Q: What surface does this 70-residue minibinder cover on its target, the tRNA threonylcarbamoyladenosine biosynthesis protein TsaE from Chloroflexota?

Target: MPILDSRTLEFFSRSAEQTRRLGMRLGSLLEKGDVVWLQGDLGSGKTTLVQGIAQGWGSLDPVTSPTFVIVNMYRRPDQVNLYHLDAYRLQDATEAEDLDMELMLEQGALVVEWPERIAAALPEAYLKINMRWIADEQRGLVLLPQGERYDALIADFRRRVLGG

Starting binder: PPNPLKRYDLPIAPRRRLRVDVLGPYRFDVRVIGPPFHPQIVFVPVDDDRYLRVDIDADGNNVVRLRPRR

This is the structural model for those sequences.
């Protein structure tokens, strides 16, 4: 149904499978150096979306979200990897400096859960995804680009999802 | 072997666990238990002022660094 404006996309997912498929389409468009800000409360479907993103990226590895693991590196045969960072247990951006995220972005793309906790350590440009629980398996997703790269990514994403 | 002052036994993958024994202020025994999995970084708070950064490779080998919390 309708896009809110040319820079913002809103989707309503009726199931985990739909959420995963949206993730797959997004993951196929991600490139080395890309950053995804993934926001949403517990139970909003973030792990399901990341499962889709990793599948669309072409990952060889299964997606997990254990509480104490800060970074999972999902491998791809060409060694351009997807780094999945969960900042929930980080106190602030200072702890994030120990992760060497610049090296991650030289070698792949980065998906960050709970990015607000480490905002000062993250790049200025990113694709923001806000997820929310609606009812049952229904989830809302709002995609907001920040930066020229992500404006282009959203345009491609809209074309693939809406154009078919 | 001495009894640890504290033991962490953390699930980090469906069949993989990270065990950390605190044996003293600067002595830690860190083991990855389970089959190969993708590489991971784990932060383990060991007291109010410090944490361990544990870099784990696919085979379960690990490198541990003790870091301040602020």
């Amino acid at each position: 149904m309708p896009i809110l404006d040319s820079r913002t996309l809103e989707f309503f997912s009726r199931s985990a499978e739909q959420t995963r498929r949206l993730g797959m389409r997004l993951g196929s468009l991600l490139e080395k150096g890309d950053v995804v800000w993934l926001q949403g409360d517990l139970g909003s479907g973030k792990t399901t979306l990341v499962q889709g993103i990793a599948q669309g990226w072409g990952s060889l590895d299964p997606v997990t979200s254990p509480t104490f693991v800060i970074v999972n590196m999902y491998r791809r045969p060409d060694q351009v990897n997807l780094y999945h960072l969960d900042a929930y247990r980080l106190q602030d951006a200072t702890e994030a400096e120990d992760l060497d995220m610049e090296l991650m972005l030289e070698q792949g793309a980065l998906v960050v859960e709970w990015p607000e906790r480490i905002a000062a350590a993250l790049p200025e440009a990113y694709l923001k995804i806000n997820m929310r629980w609606i009812a049952d398996e229904q989830r809302g997703l709002v995609l907001l680009p920040q930066g020229e790269r992500y404006d282009a990514l959203i345009a491609d994403f809209r074309r693939r999802v809406l154009g078919g | 072997p001495p009894n640890p002052l504290k033991r962490y036994d953390l699930p980090i993958a469906p069949r993989r666990r990270l065990r950390v024994d605190v044996l003293g202020p600067y002595r830690f025994d860190v083991r990855v238990i389970g089959p190969p999995f993708h590489p991971q970084i784990v932060f383990v708070p060991v007291d109010d002022d410090r944490y361990l950064r544990v870099d784990i490779d696919a085979d379960g080998n690990n490198v541990v660094r003790l870091r301040p919390r602020r």

A: It covers the target strand from Ile70 to Tyr74, the loop before it, and a helix bearing Glu95, Asp98 and Leu99. The binder's fourth strand pairs with that target strand and lays Ile41 and Phe43 against hydrophobic side chains, while binder arginines meet the acidic residues around the helix. All structures and binding effects here are computed, and none has been measured.

Q: The starting binder is the incumbent, the design to beat. What does Pro14Ile/Phe43Val do to it?

A: Computed binding goes down. In the incumbent, loop residue Pro14 rests on target Thr64, and Phe43 sits among target Ile70, Leu90, Glu95 and Leu99. Valine may be too small for that patch, but the mutant has no reliable bound model, and either change could be responsible.

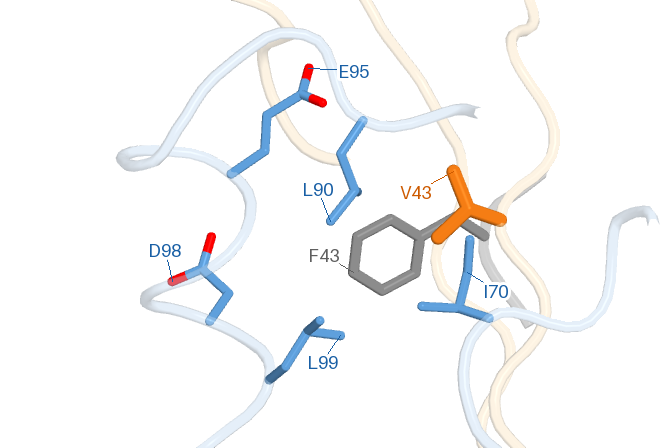
Phe43Val is shown near target Ile70, Leu90 and Leu99, with the old side chain gray, the new one orange and target residues blue. Here and below, any dashes link polar atoms that lie close in one sampled model; the discussion ignores those that don't recur across predictions.

Q: What about Ile12Trp/Pro39Asp?

A: This mutant is predicted to bind more weakly. Ile12, in the binder's first strand, touches target Val69, while loop residue Pro39 lies against target Met73 and Arg75 and shares a backbone hydrogen bond with Met73. The new contacts are uncertain. Tryptophan might crowd its site, or losing proline might loosen the loop.

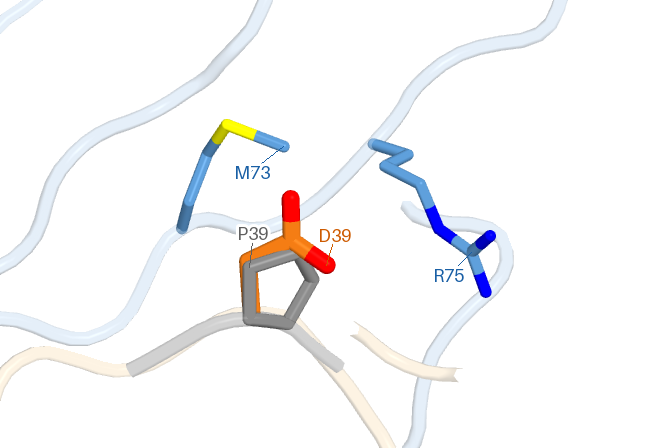
Pro39Asp is shown with target Met73 and Arg75.

Q: And Ile12Val alone?

A: Computed binding is about the same, so the incumbent stays. Valine still reaches target Val69, which suggests that isoleucine's extra carbon adds little.

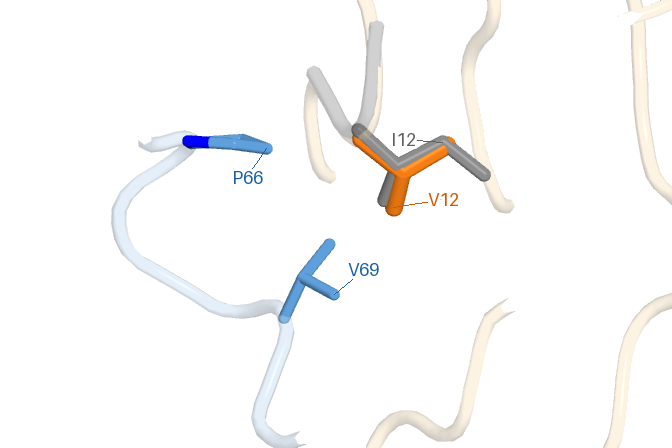
Ile12Val appears beside target Pro66 and Val69.

Q: How does Ile41Tyr fare?

A: It is disfavored by the calculation. Binder Ile41 makes backbone hydrogen bonds with target Ile70 and Val71, and its side chain nestles against Val71 and Leu99. The mutant cannot be placed with confidence. A large ring with a polar tip probably fits poorly where a compact, strand-favoring residue sits.

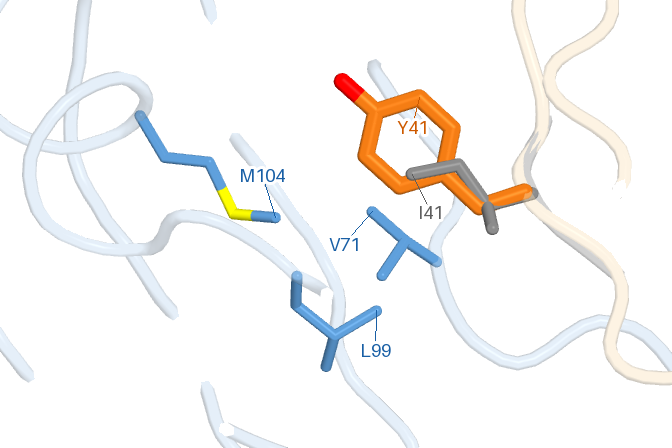
Ile41Tyr is drawn with target Val71, Leu99 and Met104.

Q: What comes of Ala13Ser/Arg70Thr?

A: Predicted affinity is essentially unchanged, and neither change is kept. Serine in the first strand, like alanine, only grazes target Pro66. At the binder's tail, threonine trades a glancing contact with target Asp92 for packing against Thr94, and binder Arg67 settles against target Asp98, with no evident benefit.

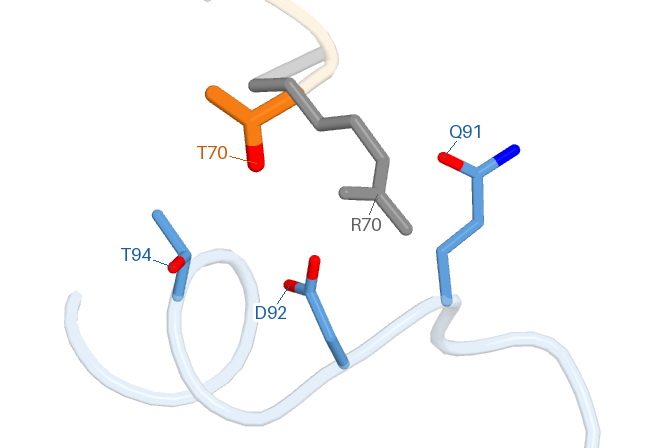
Arg70Thr is shown near target Gln91, Asp92 and Thr94.

Q: What about Ile41Met/Phe43Glu, both in the fourth strand?

A: The pair is expected to reduce affinity. Both original residues lean on target Leu99 and its hydrophobic neighbors. No dependable complex emerges, but methionine is more flexible than isoleucine, and glutamate would bring negative charge into a greasy patch beside target Glu95 and Asp98.

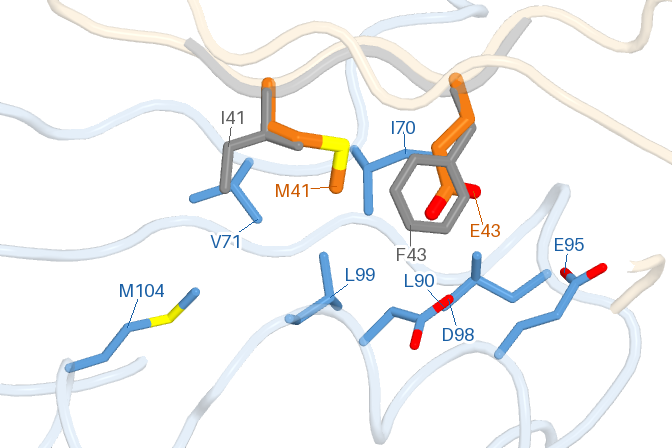
Ile41Met/Phe43Glu is laid onto the earlier design's pose, near target Ile70, Val71, Glu95 and Leu99.

Q: And Phe37Val/Arg53Glu?

A: It is predicted to impair binding. Binder loop residue Phe37 covers target Pro62 and Thr64. Arg53, in the fifth strand, hydrogen-bonds to the backbone of target Asp98 and forms a salt bridge with Asp100. With the mutant's placement unresolved, reduced packing and charge repulsion are both plausible causes.

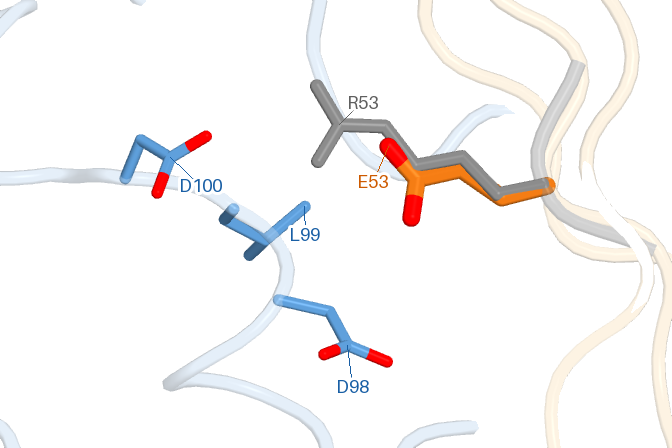
Arg53Glu is laid onto the earlier design's pose, beside target Asp98, Leu99 and Asp100.

Q: What does Ile12His do?

A: Computed binding drops. Isoleucine and valine both offer target Val69 a branched, nonpolar surface. Histidine yields no trustworthy bound structure, and its flat, polar ring is presumably a poorer partner.

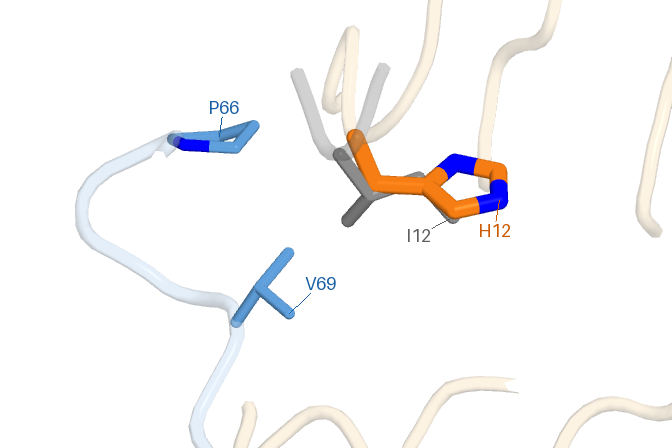
Ile12His is drawn with target Pro66 and Val69.

Q: What about His38Asn?

A: This mutant is predicted to bind far more tightly and becomes the incumbent. In this binder loop, histidine presses on target Asp61, Asn72, Met73 and Tyr74 and hydrogen-bonds to Asn72. Asparagine keeps that bond while packing only against Asp61 and Tyr74. The smaller amide may make the same polar link with less crowding, so touching more of the target is not always better.

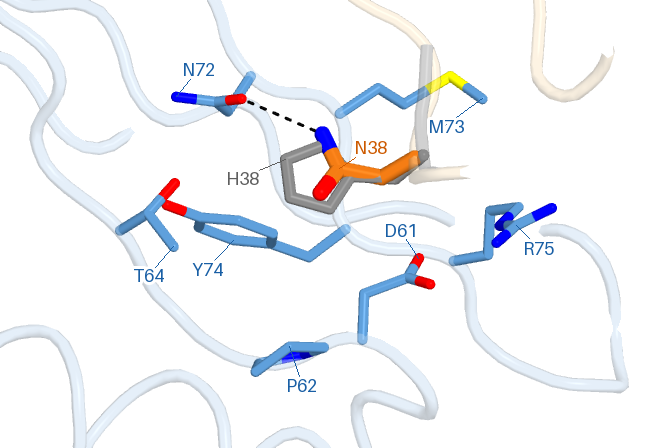
His38Asn is shown among target Asp61, Asn72, Met73 and Tyr74.

Q: How does Leu10Ile/Asn38Ser compare with that incumbent?

A: Computed binding goes down sharply. In the first strand, isoleucine preserves leucine's contact with target Phe68. Serine, however, retains only target Asp61, losing Tyr74 and the hydrogen bond to Asn72. It is probably too short, though its effect is not isolated.

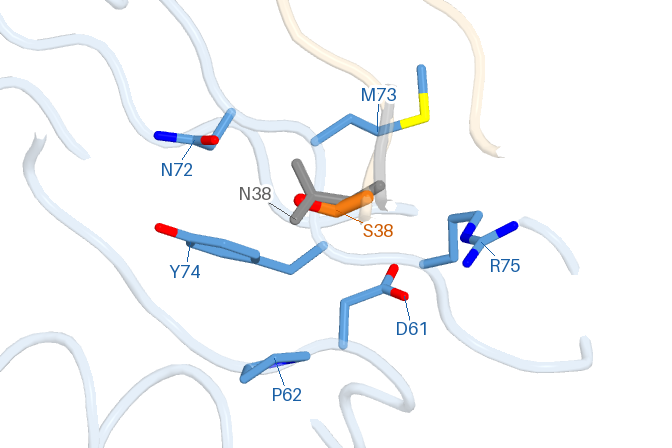
Asn38Ser appears with target Asp61, Asn72 and Tyr74.

Q: And Leu10Tyr/Pro39Asn?

A: The calculation strongly disfavors it and settles on no clear binding arrangement. Tyrosine may be too bulky where leucine meets target Phe68. Asparagine gives up the rigid proline ring, which may hold the binder loop against target Met73 and Arg75.

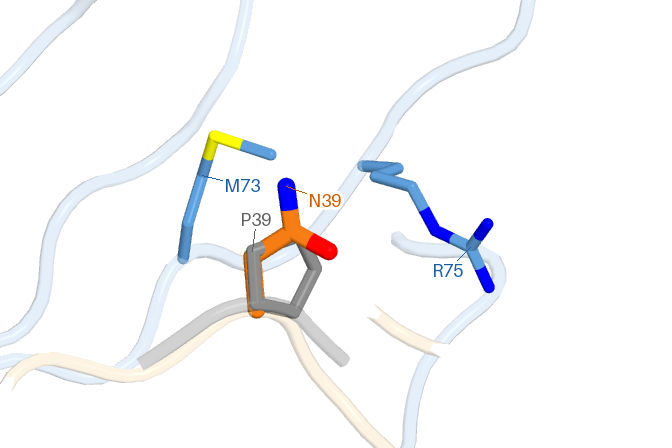
Pro39Asn is drawn beside target Met73 and Arg75.

Q: What happens with Ile12Tyr/Phe43Asp?

A: It is expected to reduce affinity greatly. The new contacts cannot be read reliably, but the mutant puts a large ring beside target Val69 and replaces the aromatic cover on target Ile70, Leu90 and Leu99 with a short acid. Burying such a charge is usually costly.

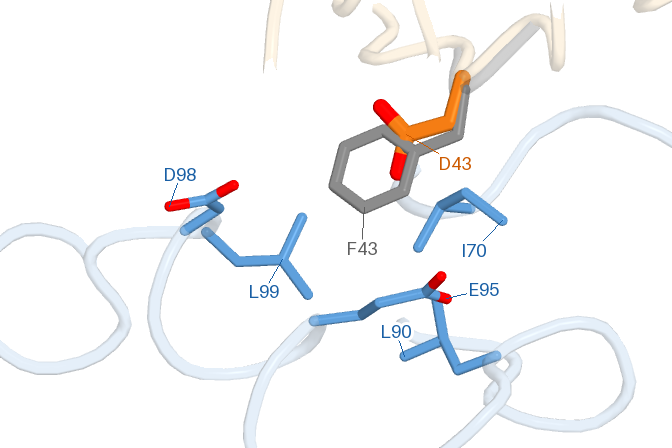
Phe43Asp is laid onto the earlier design's pose, near target Ile70, Leu90 and Leu99.

Q: What about Arg65His/Arg70Thr?

A: Predicted binding stays about level, and the incumbent remains. Neither residue at binder position 65, in the sixth strand, has a lasting contact here. Threonine turns a passing touch on target Thr94 into packing and hydrogen-bonds to Asp92, but contacts at the tail seem to count for little.

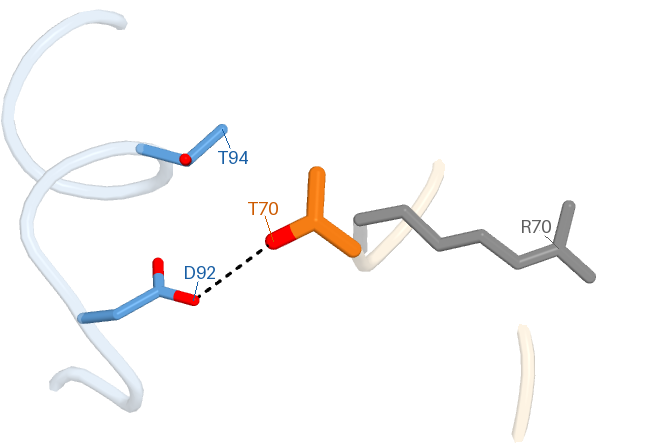
Arg70Thr is shown with target Asp92 and Thr94.

Q: And Ile12Val/Val63Arg?

A: Computed binding goes up, and both changes are carried forward. Binder position 12 still meets target Val69, and position 63, in the sixth strand, makes no consistent contact before or after, so the contacts do not explain the gain. Ile12Val alone is neutral in the starting binder, which points tentatively to the arginine, perhaps through distant attraction to the acidic surface.

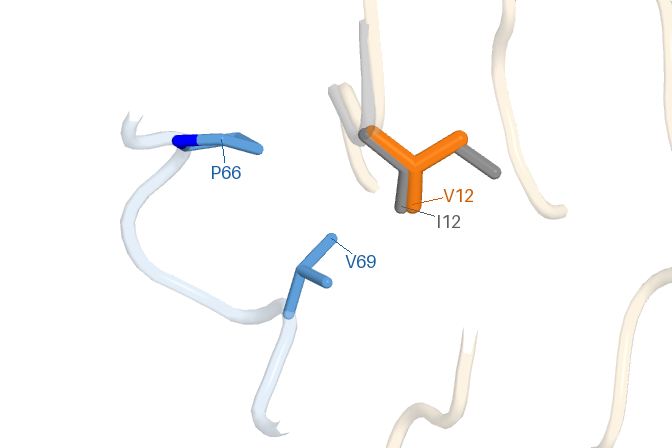
Ile12Val is drawn near target Pro66 and Val69.

Q: What does Arg53Tyr/Asn62Val do?

A: This mutant is predicted to bind much more weakly, with no convincing docked structure. It removes the arginine that engages target Asp98 and Asp100. Binder Asn62, in the sixth strand, has no regular target partner, although replacing it could disturb the binder's fold.

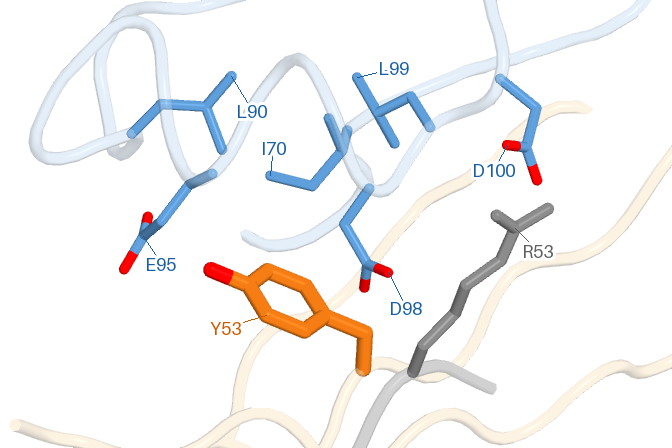
Arg53Tyr is laid onto the earlier design's pose, near target Glu95, Asp98 and Asp100.

Q: And Pro4Leu/Arg53Tyr?

A: It is predicted to improve binding and becomes the incumbent. Tyrosine gives up arginine's salt bridge and hydrogen bond, instead lying against target Ile70, Asp98 and Leu99 and hydrogen-bonding to the backbone of Glu95. Binder loop position 4 has no stable contact either way.

The neighbors adjust too. Binder Ile41 gains packing against target Ile70, while target Phe68 gains a backbone hydrogen bond with binder Phe43 and contact with Pro45. Binder Val42 leaves target Val69, Phe43 leaves target Leu99, and Tyr51 loses its hydrogen bond to target Asp98. Tyrosine may help extend the strand pairing, but its two mutants have opposite outcomes, so the accompanying change evidently matters.

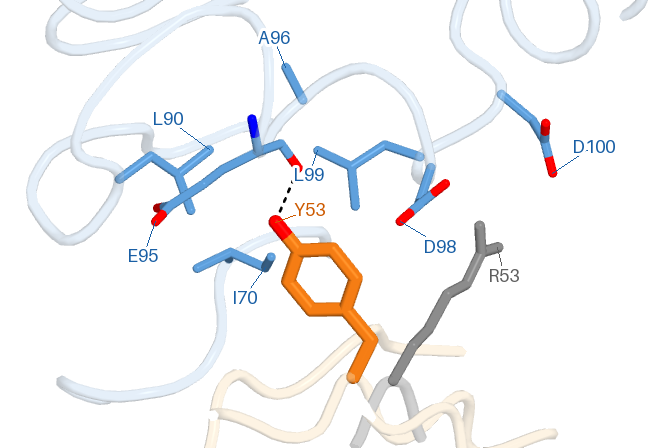
Arg53Tyr appears among target Ile70, Glu95, Asp98 and Leu99.

Q: How about Tyr51Lys/Tyr53Lys, in the fifth strand?

A: Computed binding hardly moves, so the tyrosines stay. Lys51 keeps the contact with target Glu95 and adds salt bridges to it and Asp98. Lys53 engages target Asp98 and Asp100, leaving Ile70 and Leu99. Binder Phe43 regains some packing but loses its backbone bond to target Phe68. The charge pairs may roughly offset what is lost.

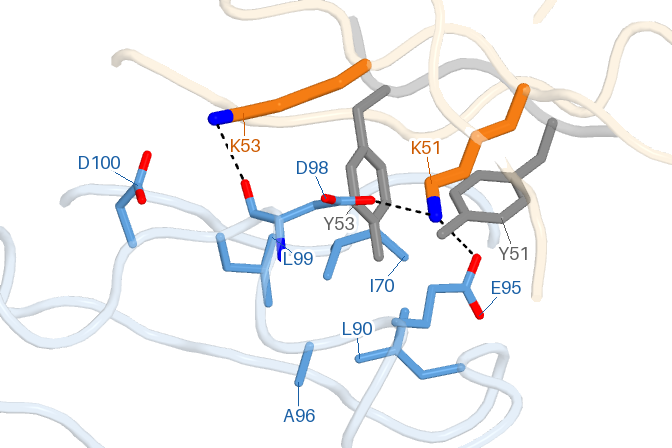
Tyr51Lys/Tyr53Lys is shown with target Glu95, Asp98 and Asp100.

Q: What comes of Ile41Phe/Tyr53Arg?

A: It is predicted to impair binding severely. Phenylalanine keeps isoleucine's backbone bonds and its contact with target Val71, but reaches Met104 in place of Ile70 and Leu99. Arginine bonds only to the backbone of target Asp98, and binder Phe43 and Pro45 lose their links to target Phe68. Since earlier incumbents tolerate Arg53, the ring at 41 is the likelier problem.

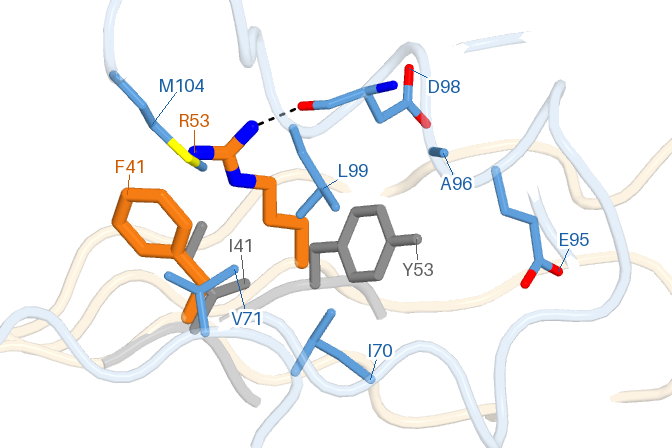
Ile41Phe/Tyr53Arg is drawn with target Ile70, Val71, Asp98, Leu99 and Met104.

Q: And Pro39Arg?

A: Computed binding falls steeply. Arginine keeps both interactions with target Met73 but loses contact with target Arg75, a like charge. The hydrogen bonds from binder Asn38 to target Asn72 and from binder Phe43 to target Phe68 also disappear. Mutants carrying aspartate or asparagine here are disfavored too, suggesting that proline's shaping of the loop matters beyond charge.

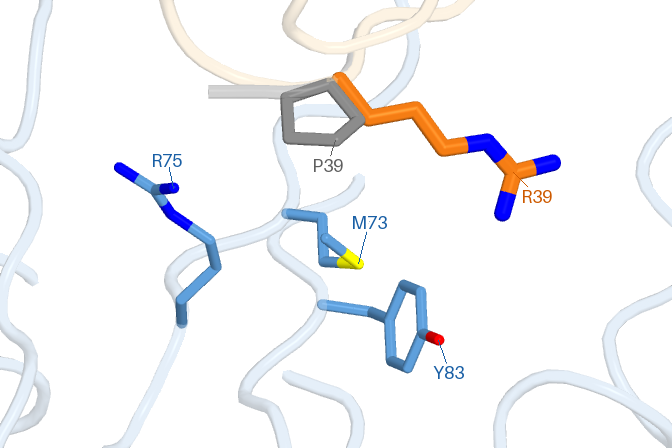
Pro39Arg is shown near target Met73, Arg75 and Tyr83.

Q: Which design is best overall?

A: The binder carrying Pro4Leu/Ile12Val/His38Asn/Arg53Tyr/Val63Arg is predicted to bind far more tightly than the start, with a confidently modelled interface.

Its sequence is: PPNLLKRYDLPVAPRRRLRVDVLGPYRFDVRVIGPPFNPQIVFVPVDDDRYLYVDIDADGNNRVRLRPRR

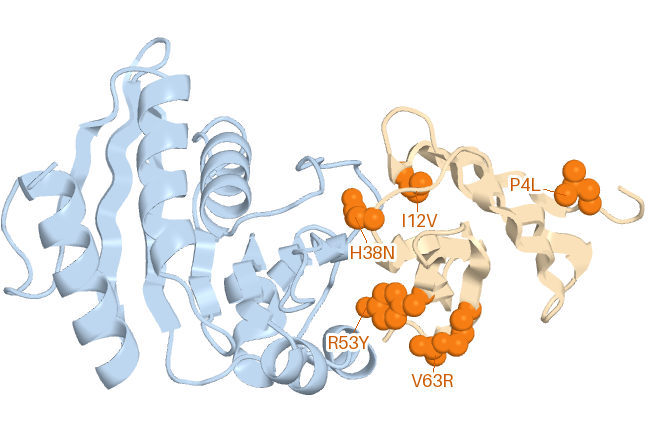
The whole complex shows the target in pale blue and the binder in pale orange, with side chains that differ from the start as orange spheres.

Q: What does this target want from a binder?

A: The predictions favor a binder strand paired with the target backbone from Phe68 to Val71, carrying a branched hydrophobic isoleucine at 41 and phenylalanine at 43. In the preceding loop, they favor asparagine at 38 to hydrogen-bond with target Asn72, and proline at 39 against target Met73 and Arg75. Single changes support the choices at 38, 39 and 41, whereas the case for Phe43 rests on paired changes.

Around this core, the models prefer valine or isoleucine at 12 against target Val69, and retain binder Leu10 and Phe37 as nonpolar cover. Facing the acidic helix, tyrosines or lysines at 51 and 53 serve about equally, with arginines at 67 and 69 supplying salt bridges.

The calculations argue against rings at 12 or 41 and against replacing Pro39. Less directly, they disfavor serine at 38, a small or acidic residue at 43, and an acid at 53. Extra contacts at the binder's very end bring no clear predicted gain.